The target is DNA primase from Enterobacterales.

Target sequence: MPPQTRKLLLLIQQMAHAMAAEQQCALNTVRFTRRDIRDFTQWSDNQLKVHCQRLAEMEYLLVHGGSRGHLLQYELLWDGDGDSAHLSGLIMPV

Starting nanobody, numbered sequentially rather than by an antibody scheme: QVQLVESGGGLVQAGGSLRLSCAASGSISRIDHMGWYRQAPGKQRDFLAVITEGGFTYYADSVKGRFTISRDNAKNTAYLQMNSLKVEDTAVYYCAALLIGDPDKYYWGQGTQVTVSS

All structures and binding outcomes here are computed predictions, not measurements.

In the starting binder, Phe56 rests against target Gln14 and Phe40, Ile100 touches target Gly82, and Tyr106 hydrogen-bonds to the backbone of target Cys25. Should F56M+I100D+Y106V be considered a downgrade from this baseline?

Prediction: Yes, a large downgrade. The variant cannot be placed reliably on the target, so its contacts are unknown and no single mutation can be blamed.

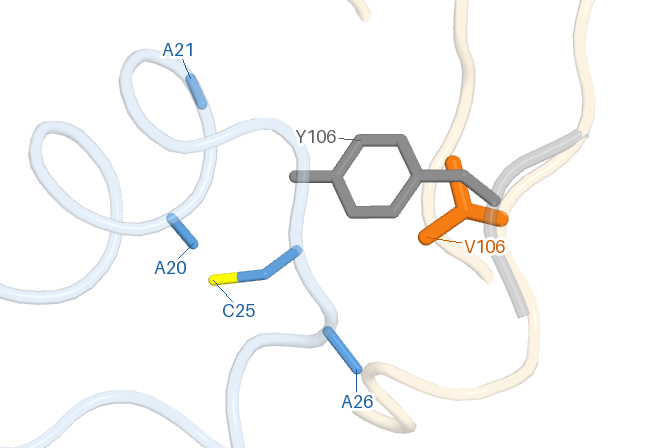
Y106V is overlaid on the earlier pose near target Ala20, Ala21, Cys25 and Ala26, with the old side chain gray, the new one orange and target residues blue. The close-ups each come from a single predicted structure, whose polar contacts are dashed; a bond that most other predictions lack is treated as absent in the text.

Does Y106D alone, replacing the binder tyrosine that leans on target Cys25 and bonds to its backbone, improve or worsen modelled binding?

Prediction: It worsens it greatly, and no dependable pose emerges. Aspartate is probably too short to reach the same backbone, and it puts a charge where a ring provided packing.

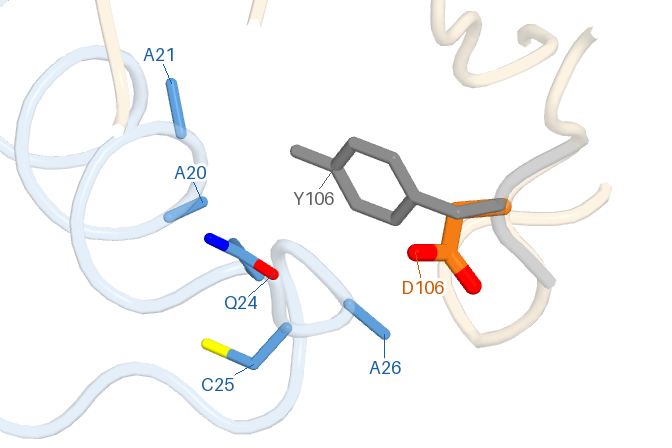
Y106D is overlaid on the earlier pose near target Ala21, Gln24 and Cys25.

In the binder's CDR2 loop, Thr52 touches target His17, both Thr52 and the Gly54 backbone hydrogen-bond to target Asp83, and Gly55 has no steady partner. Is T52I+G54L+G55R favourable or unfavourable for predicted binding?

Prediction: Strongly unfavourable. Ile52 still meets target His17, but Leu54 and Arg55 find no lasting contact. The binder shifts, losing its bonds to target Asp83 and the one from its Asp104 to target Asn28. These uncompensated polar losses may explain the drop.

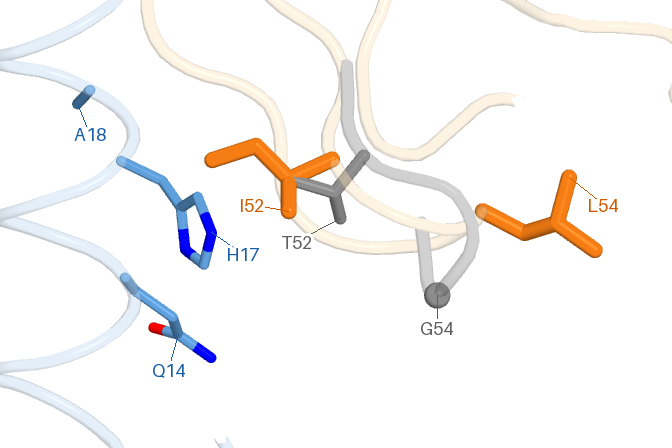
T52I+G54L is shown near target Gln14, His17 and Ala18, with the old binder laid onto the new pose.

Binder His33 and Thr52 both lie against target His17, while binder Glu53 has no regular contact. What does H33T+T52Y+E53K do to expected affinity?

Prediction: It lowers it sharply. Without a trustworthy pose, contacts cannot explain the loss, and the two size changes cannot be separated from the charge reversal.

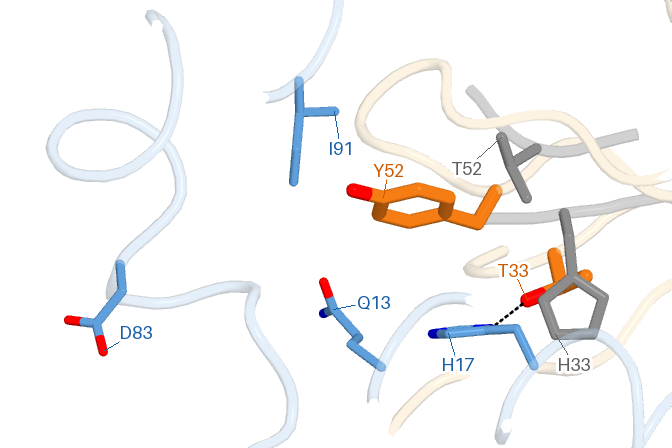
H33T+T52Y is shown with target Gln13, His17, Asp83 and Ile91.

Binder Arg30 grazes target Asp81 and Gly82, Phe56 meets target Gln14 and Phe40, and Leu98 just brushes target Leu27. Is R30W+F56L+L98F a downgrade from the baseline?

Prediction: Yes, a severe one, with no clear placement on the target. Added bulk at the margins or the missing ring at position 56 could be responsible.

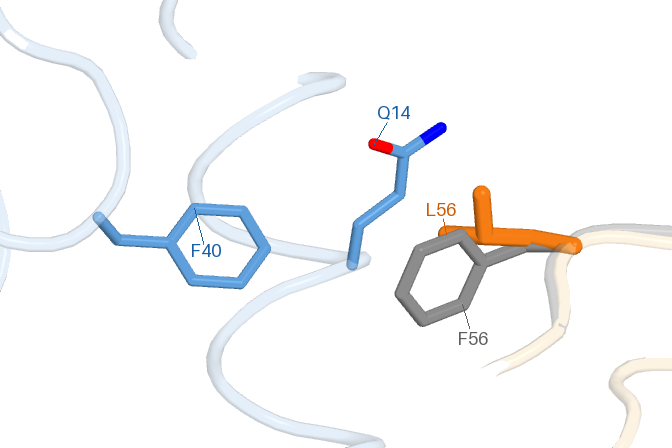
F56L is overlaid on the earlier pose beside target Gln14 and Phe40.

His33, in the binder's CDR1 loop, sits against target His17. Can you tell whether H33Y improves or worsens computed binding?

Prediction: It worsens it substantially. The pose becomes uncertain, leaving no contacts to interpret. The larger ring may not fit the way this baseline sits on the target.

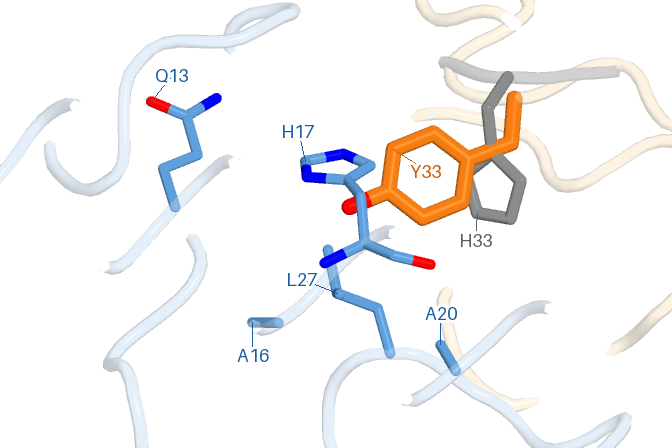
H33Y is overlaid on the earlier pose near target Gln13, His17, Ala20 and Leu27.

The binder's Gly54 backbone bonds to target Asp83, Tyr58 lies against target Ala18 and Glu22, and Ile100 touches target Gly82. Is G54L+Y58K+I100S favourable or unfavourable for modelled binding?

Prediction: Strongly favourable, and all three mutations enter the baseline. Lys58 forms a salt bridge with target Glu22, Leu54 contacts target Leu10 and Gln14 and bonds to the latter through its own backbone, and Ser100 only skims target Asp81. The pose shifts: binder His33 takes over from Asp32 in bonding to target His17 and also reaches target Ala21. Charge pairing and a closer fit along the helix plausibly help, though no mutation can be credited alone.

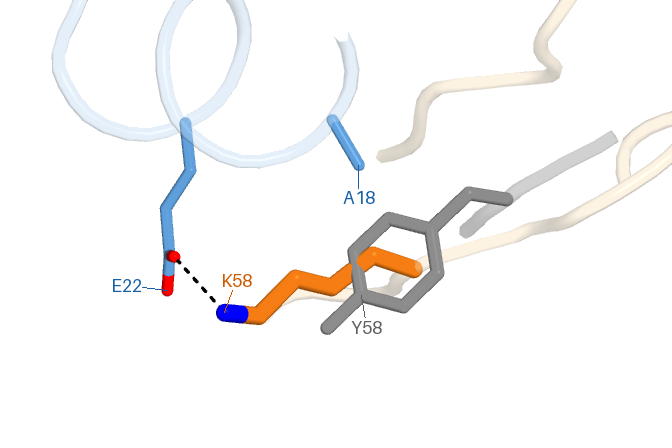
Y58K is shown with target Ala18 and Glu22.

In this new baseline, binder Thr52 hydrogen-bonds to target Gln14 and nestles against it and Ala18. What does T52R do to predicted affinity?

Prediction: It lowers it greatly. Arg52 touches target Gln14 and His17 without the hydrogen bond, the pose moves, and binder Leu54 loses its hold on Gln14. A long, charged side chain seems unable to replace the compact threonine.

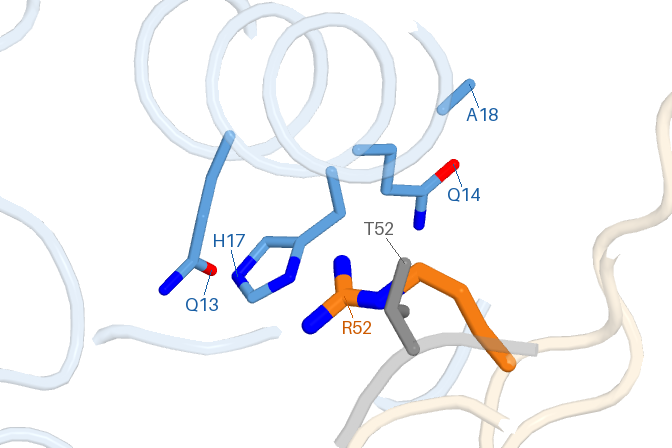
T52R is shown with target Gln13, Gln14, His17 and Ala18.

Binder Asp32 rests against target His17. Should D32R be considered a downgrade from the baseline?

Prediction: Yes, a major downgrade. The binder adopts a different pose, with Arg32 against target Glu57. The longer, oppositely charged side chain may disfavour the original arrangement around target His17.

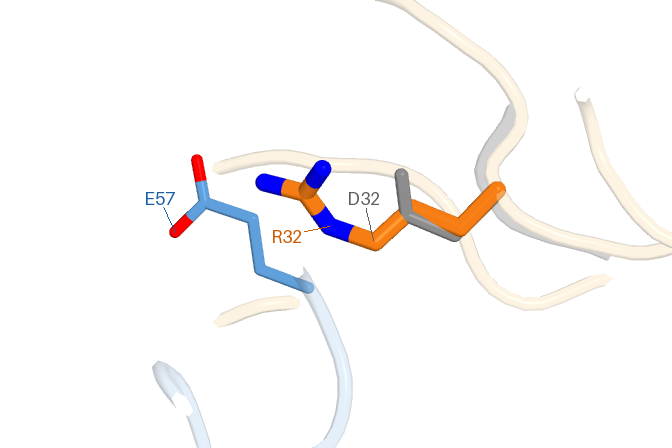
D32R is shown beside target Glu57, with the old binder laid onto the new pose.

Binder Phe56 now contacts target Leu11, Gln14, Phe40 and Ile91, a largely hydrophobic patch. Does F56L improve or worsen expected binding?

Prediction: It worsens it by a wide margin. Leu56 retains target Gln14 and Phe40 but misses Leu11 and Ile91. The binder shifts, and its Tyr106 loses the bond to target Cys25. Hydrophobicity alone appears insufficient, since this patch seems to need the breadth of a ring.

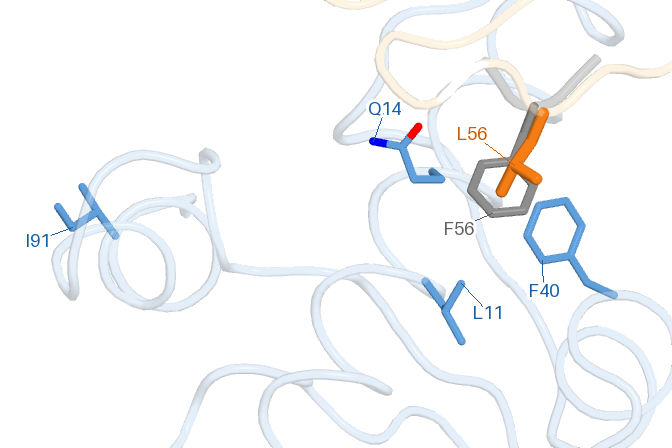
F56L is shown with target Leu11, Gln14, Phe40 and Ile91.

Binder His33 bonds to target His17, Thr52 bonds to target Gln14, and Phe56 covers the patch around target Phe40. Is H33Q+T52Y+F56L favourable or unfavourable for computed binding?

Prediction: Highly unfavourable, and no reliable complex emerges. F56L is costly by itself and probably contributes, but the effects of the other mutations remain unresolved.

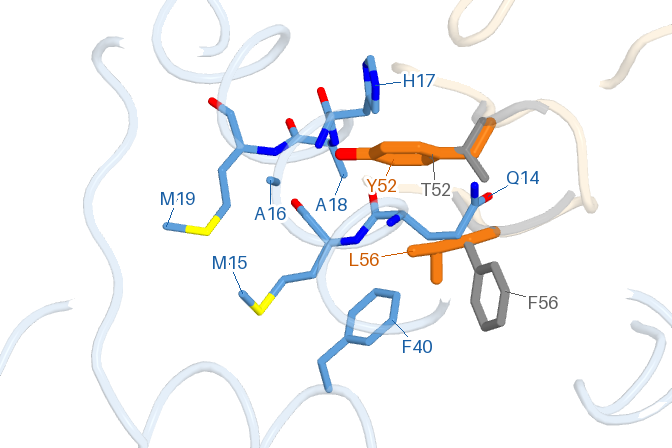
T52Y+F56L is overlaid on the earlier pose near target Gln14, His17, Ala18 and Phe40.

Binder Asp32 touches target His17, Thr52 bonds to target Gln14, and Phe56 spans target Leu11, Gln14, Phe40 and Ile91. What does D32E+T52V+F56N do to modelled affinity?

Prediction: It lowers it. In a shifted pose, Glu32 bonds to target His17, Asn56 bonds to the backbone of target Phe40, and Val52 touches target Gln14 and Phe40. However, binder positions 33, 52 and 106 lose their hydrogen bonds. The new contacts apparently fail to repay those losses and the missing ring.

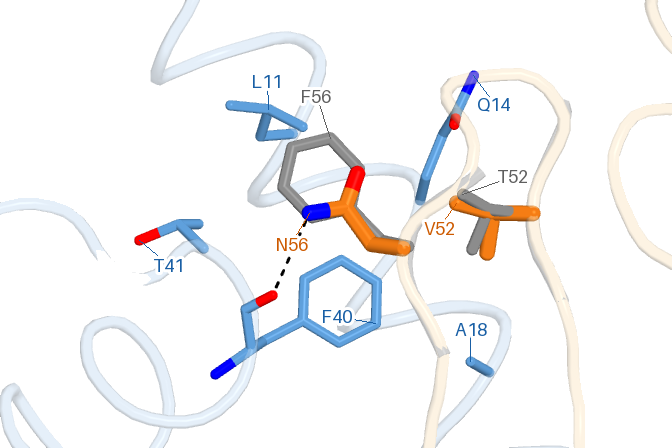
T52V+F56N is shown near target Leu11, Gln14, Ala18 and Phe40, with the old binder laid onto the new pose.

Binder Thr52 sits against target Ala18 while bonding to target Gln14. Is T52G a downgrade from the baseline?

Prediction: Yes, a large one. Gly52 makes no persistent contact, binder Leu54 loses its bond to target Gln14, and binder Phe56 loses target Leu11. Threonine likely supports the surrounding loop, which flexible glycine would do poorly.

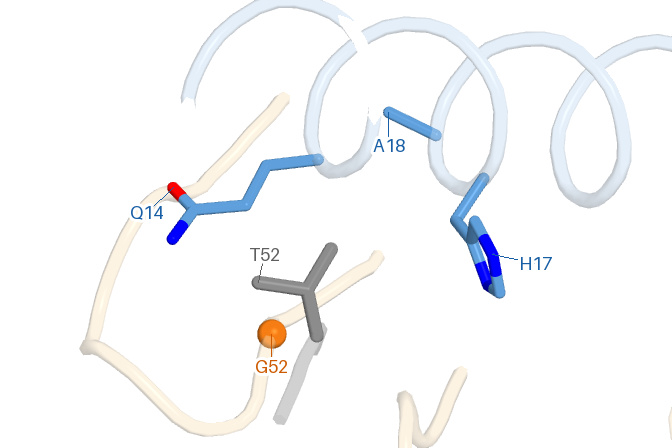
T52G is shown with target Gln14, His17 and Ala18.

Does T52L, which replaces the same binder threonine beside target Gln14 and Ala18, improve or worsen predicted binding?

Prediction: It worsens it. Leu52 contacts target Gln14 and His17 but has no hydroxyl to offer, and binder Leu54 also lets go of Gln14. Together with arginine and glycine, this suggests that position 52 needs a small side chain that can hydrogen-bond.

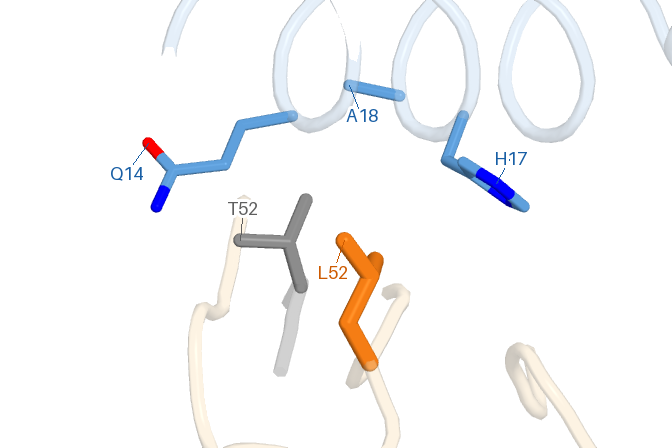
T52L is shown with target Gln14, His17 and Ala18.

In the current baseline, binder His33 bonds to target His17 and touches both it and Ala21. Is H33Y favourable or unfavourable for expected binding here?

Prediction: Favourable, and it joins the baseline. Tyr33 keeps both neighbours without the hydrogen bond, while binder Tyr106 switches its bond from the backbone of target Cys25 to that of Leu27. The same mutation fares far worse in the starting design, so the pose that comes with G54L+Y58K+I100S probably makes room for the larger ring.

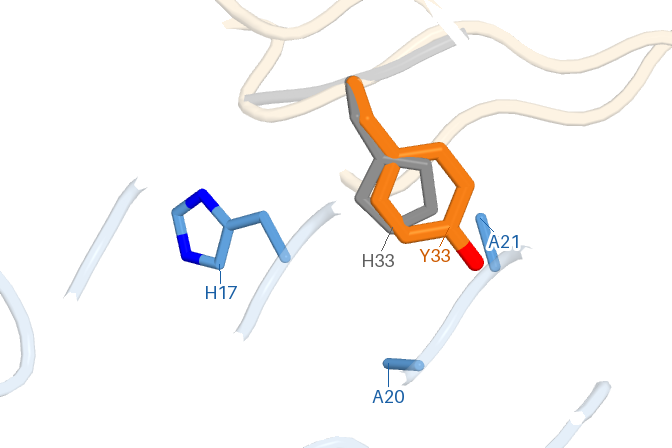
H33Y is shown with target His17, Ala20 and Ala21.

Binder Leu54 lies against target Gln14 and bonds to it through its own backbone. What does L54Q do to computed affinity?

Prediction: It lowers it sharply. Gln54 still touches target Gln14, but a side-chain hydrogen bond replaces the backbone one and the pose shifts. A bond from a flexible side chain may anchor the loop less firmly.

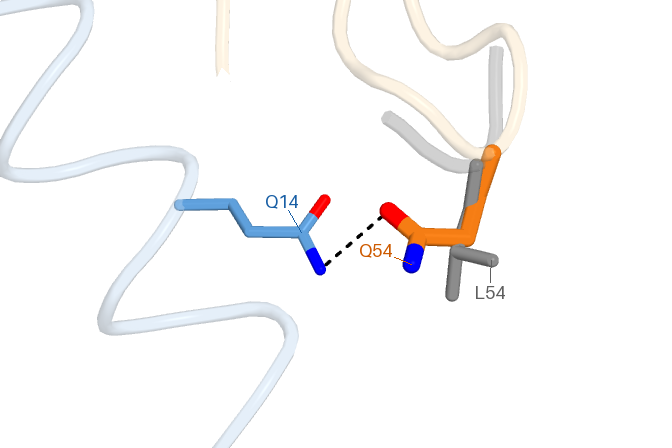
L54Q is shown beside target Gln14, with the old binder laid onto the new pose.

The best design overall carries H33Y+G54L+Y58K+I100S. Its interface is confidently modelled, and it is predicted to bind far better than the start.

Final sequence: QVQLVESGGGLVQAGGSLRLSCAASGSISRIDYMGWYRQAPGKQRDFLAVITELGFTKYADSVKGRFTISRDNAKNTAYLQMNSLKVEDTAVYYCAALLSGDPDKYYWGQGTQVTVSS

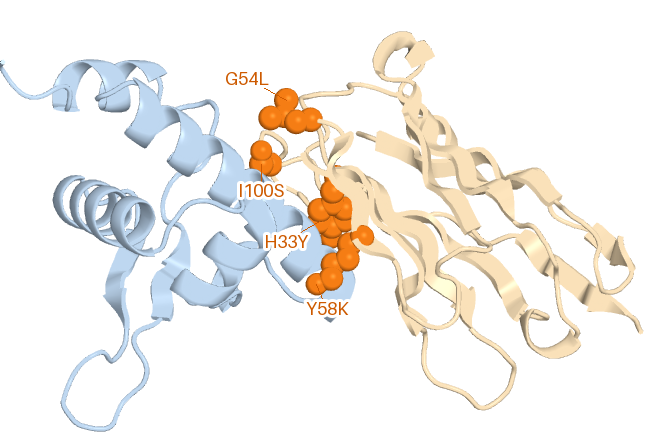
The final complex is shown with the target pale blue, the binder pale orange and the side chains that differ from the start as orange spheres.

The predictions favor a binder that grips the target helix from Leu11 to Glu22. In CDR2, they favor small, polar Thr52 and the backbone of Leu54 bonding to target Gln14, with aromatic Phe56 covering target Leu11 and Phe40. Positively charged Lys58 pairs with target Glu22, although its benefit, like that of Ser100, is never isolated. In CDR1, Asp32 meets target His17, and Tyr33 lays a ring against target His17 and Ala21, a gain seen only once the other mutations are present.

Beyond the helix, binder Tyr106 reaches the target backbone at Leu27. Binder Tyr37, Arg45, Phe47 and Val50 complete the contact from target Ala18 to Gln24, but their alternatives are untested.

The predictions disfavor arginine at binder position 32, glycine or bulky residues at 52, glutamine at 54, loss of the ring at 56 and aspartate at 106. They also suggest retrying a rejected mutation once the pose has changed.